The target is the bacterial small ribosomal subunit protein uS17.

Target sequence: MTDRGIKKKLTGTVVSNRMDKTAVVMVERLTRHPLYGKYFRRHSRFFAHDPDNGCAIGDQVRIIESRPLSRLKRWRVLEIVKKAAQEVQ

Starting nanobody, numbered sequentially along the chain: EVQLVESGGGVVQPGGSLRLSCAASGFTDSSGSSYWYRQAAGIERELIASILGRNIKAYADSVKGRFTISRDNSENTMYLQMNSLRAEDTGLYYCVKETTRGIYLPILDVTLHWGQGTLVTVSS

Every structure and outcome we discuss is a computed prediction, with no measurement behind it.

## Design 1: S50N

We begin in the binder's CDR2, where Ser50 hydrogen bonds to the backbone of target Val15. In terms of predicted binding, S50N is a step backward from the starting design, which remains our reference, the best design so far. No reliable pose emerges, so we can only suspect that the longer asparagine fits poorly where a small hydroxyl reaches the backbone.

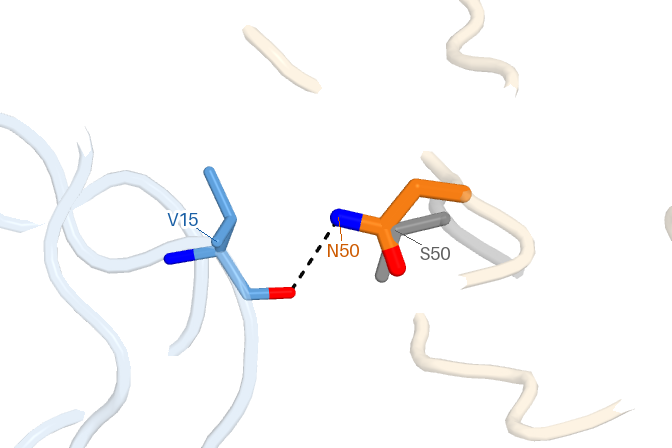
S50N beside target Val15, with the old side chain in gray, the new one in orange and the target in blue. Only one of the repeated predictions is pictured each time, with dashes for its possible hydrogen bonds; the text follows the consensus of the predictions, so the two can differ.

## Design 2: E98W and P106L

In CDR3, Glu98 forms a salt bridge with target Arg45, and Pro106 rests against target Leu72 and Arg74. After E98W and P106L, the binder is expected to bind far more loosely. Its placement becomes uncertain. Trading a charge pair for a bulky ring could be costly, but we cannot separate the two changes.

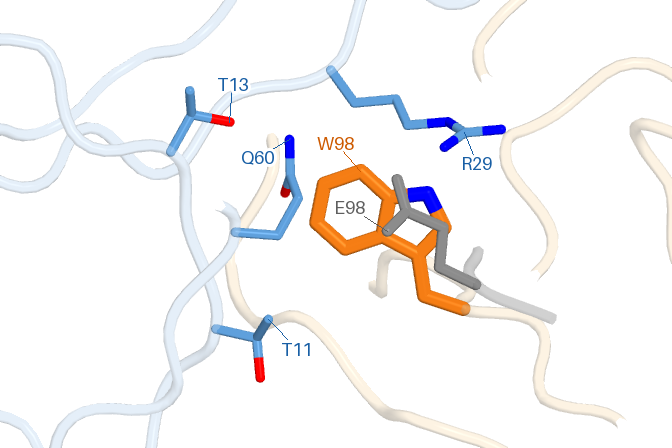
E98W, with the old binder overlaid on the new pose and target Thr11, Thr13, Arg29 and Gln60 drawn.

## Design 3: L108I

Binder Leu108 lies against target Arg45, and their backbones share a hydrogen bond. Under L108I, predicted affinity goes up sharply, and this becomes the reference.

Ile108 keeps both interactions and also reaches target Phe47. Elsewhere, binder Arg101 bonds to the backbone of target His43, binder Leu105 meets target Leu72, and binder Arg66 pairs with target Glu87. Isoleucine branches at its beta carbon and favors an extended backbone, which may steady CDR3 along the target's strand.

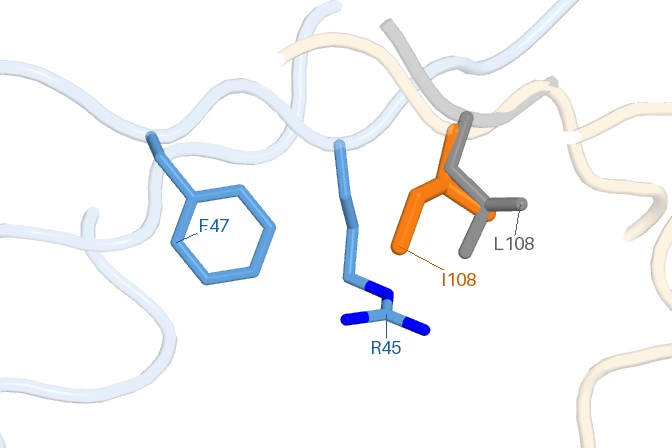
L108I with target Arg45 and Phe47.

## Design 4: L52F

Back in CDR2, Leu52 sits against target Ser16 and Val24. When L52F is introduced, the modelled complex is much weaker. The ring leans on target Arg45 instead, and binder Ser33 loses its hydrogen bond to that arginine. Binder Tyr35 and Arg101 also let go of target Met26 and His43, respectively. In this setting, the larger side chain seems to unsettle its neighbors.

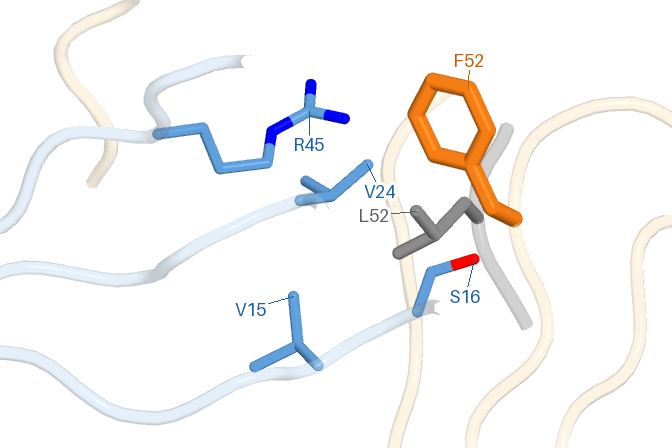
L52F with target Val15, Ser16, Val24 and Arg45.

## Design 5: S33P and N55D

Two changes are made to the binder: S33P, at the CDR1 serine that bonds to target Arg45, and N55D, at a CDR2 residue with no lasting target contact. The predicted outcome for binding is essentially no change, so the reference stays. Pro33 only grazes the arginine, Asp55 finds no steady partner, and binder Arg101 loses its bond to target His43. The serine's hydrogen bond appears dispensable.

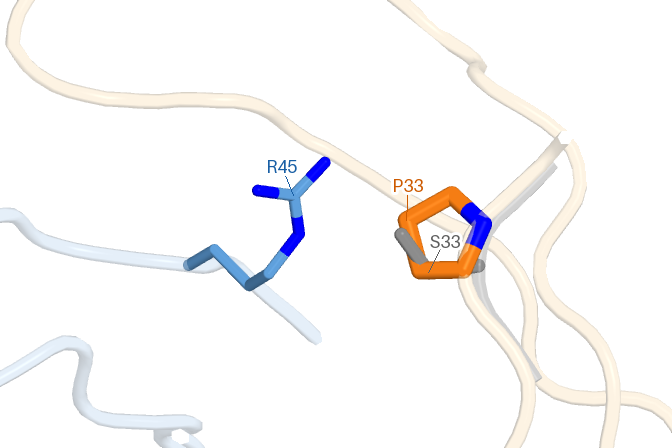
S33P with target Arg45.

## Design 6: I56V

Ile56, in CDR2, leans on target Arg18. In terms of computed binding, I56V is neither a gain nor a loss, and we keep isoleucine. Valine holds the same contact, while binder Leu52 picks up target Val15. Isoleucine's extra carbon apparently contributes little here.

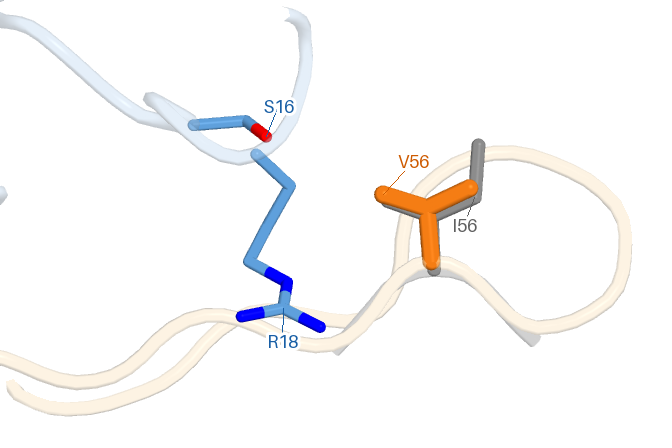
I56V with target Ser16 and Arg18.

## Design 7: R101S

Arg101 in CDR3 bonds to the backbone of target His43, but also sits near the like charge of target Arg42. After R101S, the binder is predicted to bind more loosely.

Serine makes no steady contact. Binder Asp109 gains a salt bridge to target Arg42, but binder Ser33 and Ile108 lose side-chain contacts with target Arg45, and binder Pro106 loses a backbone bond to target Phe47. Perhaps the arginine helps position the loop, and that outweighs the repulsion.

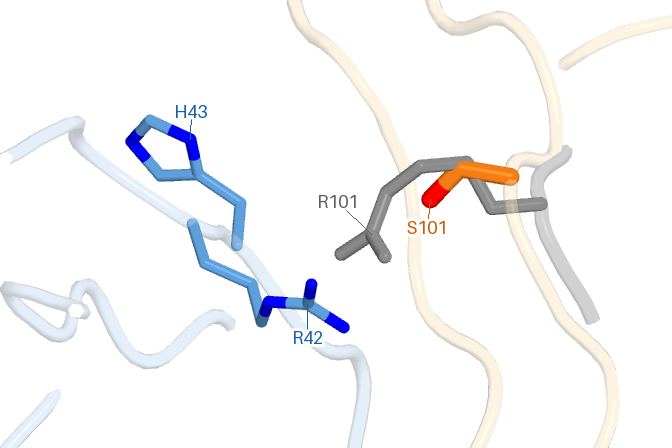
R101S with target Arg42 and His43.

## Design 8: S33P and P106G

Now we pair S33P with P106G. In the reference, Ser33 bonds to target Arg45, while Pro106 touches target Leu72 and shares a backbone bond with target Phe47. Under these changes, predicted affinity goes up, and both join L108I in the new reference.

Both new residues merely brush the target. Binder Glu98 gains contact with target Met26, and binder Leu105 moves from target Leu72 to Arg74, while the bonds from binder Arg66 and Arg101 drop away. Glycine may let CDR3 settle more comfortably. The neutral result for S33P with N55D points that way, although neither change is tested alone.

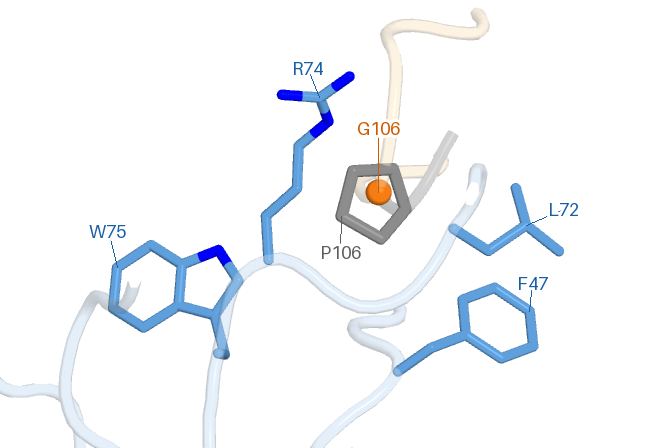
P106G with target Phe47, Leu72, Arg74 and Trp75.

## Design 9: G106Y

Binder Gly106 skims the target around Phe47 and Leu72. When G106Y is introduced, the complex is predicted to be weaker. Tyrosine does rest on target Leu72, but binder Leu105 loses target Arg74. Room or flexibility at this point in the loop may be worth more than a direct contact.

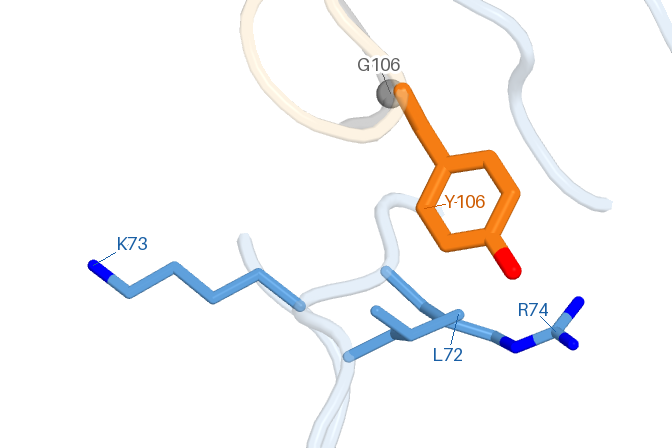
G106Y with target Leu72, Lys73 and Arg74.

## Design 10: I108V

A change is made to the binder: I108V, where isoleucine touches target Arg45 and Phe47. The computed outcome for binding is about the same, and Ile108 stays. Valine keeps the packing and backbone bond with target Arg45 but no longer reaches Phe47. Notice what this suggests: the advantage over leucine may owe more to beta branching, which valine shares, than to touching that ring.

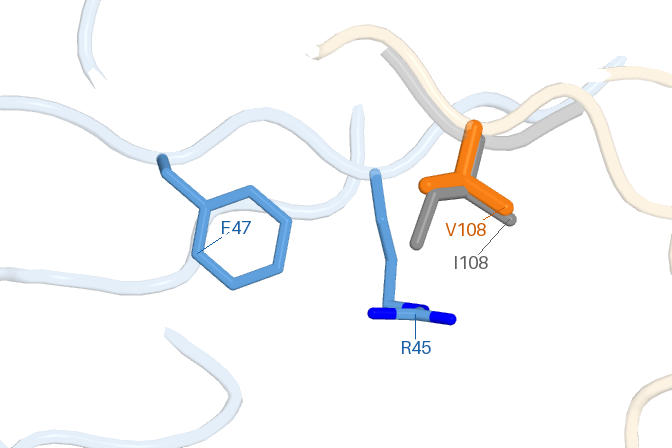
I108V with target Arg45 and Phe47.

## Design 11: A58M and L112R

Ala58 in CDR2 nestles against target Arg18 and Ile57, and Leu112 in CDR3 touches target His43. In terms of predicted binding, A58M with L112R is a large step backward from the reference.

Met58 trades target Arg18 for Ser16, and Arg112 extends to target Met26. Binder Tyr35 and Glu98 both lose that methionine, and binder Leu52 loses target Val24. The longer side chains probably crowd a hydrophobic patch, though either or both could be responsible.

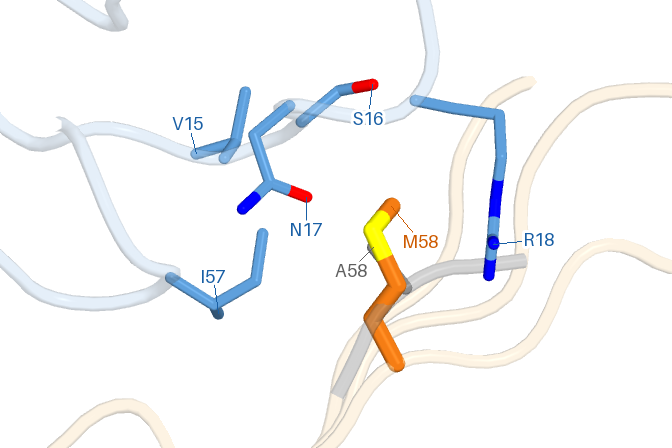
A58M with target Val15, Ser16, Asn17, Arg18 and Ile57.

## Design 12: D109G

Asp109 in CDR3 forms salt bridges with target Arg29 and Arg42 and a hydrogen bond with target Ser44. After D109G, the binder is expected to bind as before, and the reference stands.

Glycine hardly meets the target. Binder Arg101 regains its bond to target His43, while binder Glu98 slips off target Met26. Charge pairs on a surface compete with water, which may explain why these seem to be worth so little.

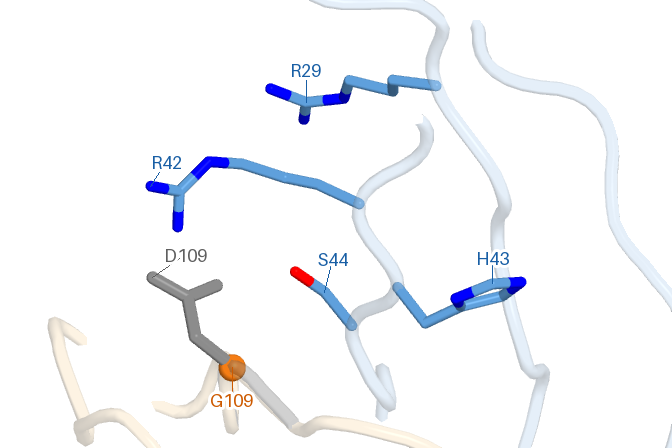
D109G with target Arg29, Arg42, His43 and Ser44.

## Design 13: L52F

We return to L52F, now in a binder carrying Pro33 and Gly106, where Leu52 still touches target Ser16 and Val24. Under this change, modelled affinity holds steady, and we keep leucine.

This time the ring retains both contacts and adds target Val15 and Arg45. The same change is very costly in design 4, so its effect depends on its surroundings. Possibly the altered loops accommodate the ring better, with no Ser33 bond left to disturb.

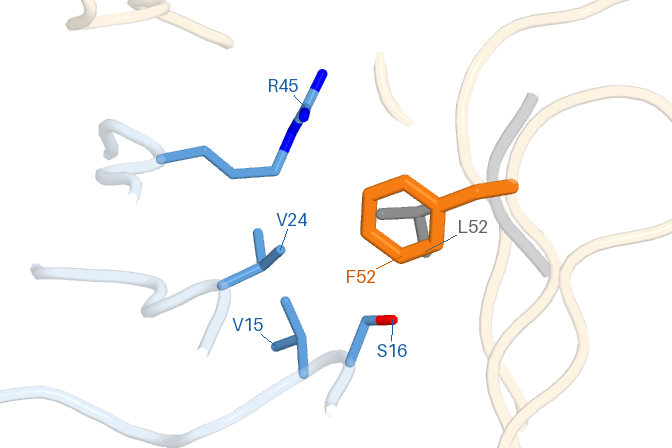
L52F with target Val15, Ser16, Val24 and Arg45.

## Design 14: K57Y and V110Q

Lys57 in CDR2 only grazes target Arg18. Val110 in CDR3 lies against target Met26 and His43, pairing backbones with the histidine. When K57Y and V110Q are introduced, the predicted complex is much weaker.

The binder shifts on the target, and Tyr57 bonds through its backbone to target Arg18. Gln110 keeps target His43 but exchanges Met26 for Ser44, and binder Glu98 also loses the methionine. A polar amide on a hydrophobic patch is a plausible cause, though the tyrosine may contribute.

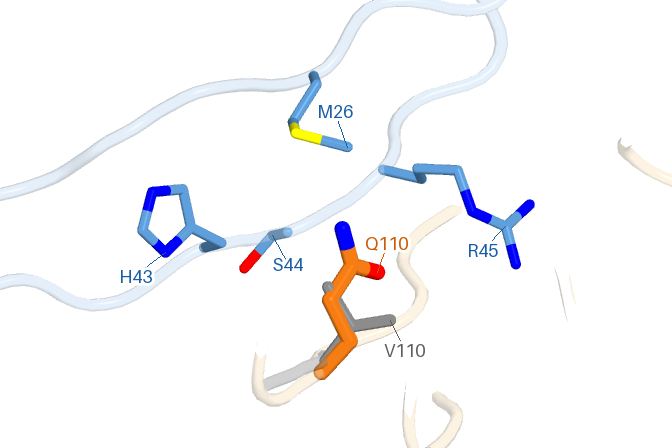
V110Q with target Met26, His43, Ser44 and Arg45.

## Design 15: Y59N

The change here is Y59N, at a CDR2 tyrosine that scarcely reaches target Ile57. The predicted outcome for binding is no real difference, so the reference is unchanged. Asparagine is similarly peripheral, and binder Ala60 now settles against that isoleucine. The ring seems to offer the interface little.

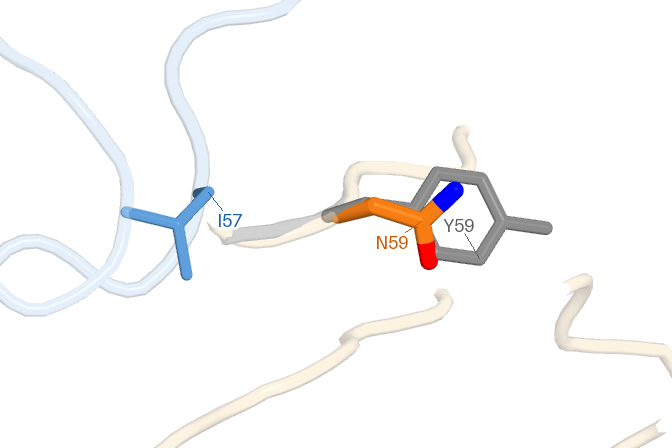
Y59N with target Ile57.

## Design 16: K57E

K57E reverses the charge of the binder lysine that brushes target Arg18. In terms of expected binding, it neither gains nor loses, and we keep lysine. Glu57 forms both a salt bridge and a backbone hydrogen bond with the arginine. These look favorable, so the contacts alone do not explain the flat result.

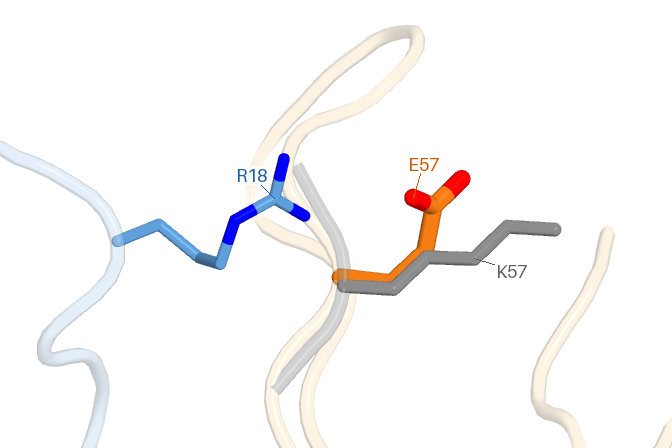
K57E with target Arg18.

## Design 17: E98R and R101S

Binder Glu98 touches target Met26 and pairs with target Arg45, while binder Arg101 lies near target Arg42. After E98R and R101S, the binder is predicted to bind far more loosely. There is no trustworthy pose to inspect. Arg98 would plausibly repel target Arg45, but R101S alone is unfavorable in an earlier reference, so both may matter.

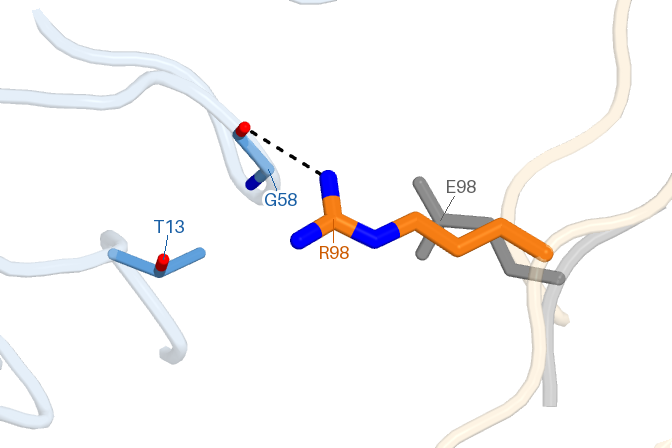
E98R, with the old binder overlaid on the new pose and target Thr13 and Gly58 drawn.

## What this target wants

Our best is design 8, carrying S33P, P106G and L108I. It is predicted to bind far better than the start, with moderate confidence in its interface.

Final sequence: EVQLVESGGGVVQPGGSLRLSCAASGFTDSSGPSYWYRQAAGIERELIASILGRNIKAYADSVKGRFTISRDNSENTMYLQMNSLRAEDTGLYYCVKETTRGIYLGIIDVTLHWGQGTLVTVSS

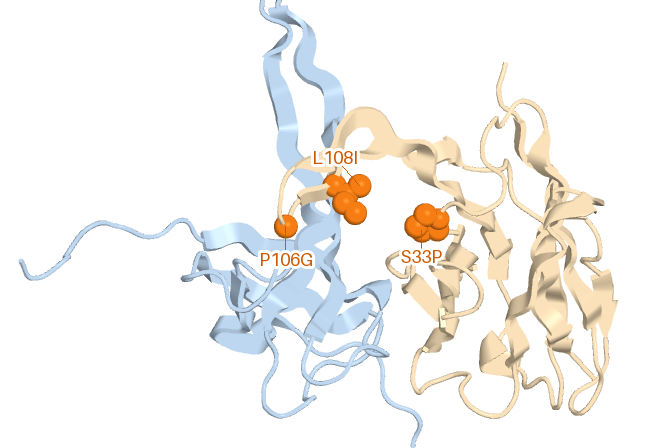
The whole final complex, with the target in pale blue, the binder in pale orange and the side chains that differ from the start as orange spheres.

So what should you take away? The predictions favor a CDR3 that pairs backbones with target His43 and Arg45. On the binder, that means beta-branched isoleucine or valine at 108 and probably a hydrophobic valine at 110, with Ile107 covering target Phe46 and Leu112 against target His43. They also favor glycine at 106 together with proline at 33, arginine over serine at 101, and probably an acid at 98 facing target Arg45.

Beside this loop, binder Tyr35, Leu47, Leu52 and Ala58 cover the hydrophobic surface formed by target Val15, Val24, Met26 and Ile57. Leucine is the safer choice at binder position 52, and a small serine suits 50. Binder positions 56, 57, 59 and 109 each tolerate the single change tried, even when a salt bridge comes or goes.

The predictions discourage larger side chains at binder positions 50 and 106. More tentatively, since the evidence comes from paired changes, they discourage bulk at 58, bulk or positive charge at 98, and polar or charged residues at 110 and 112, near target Met26.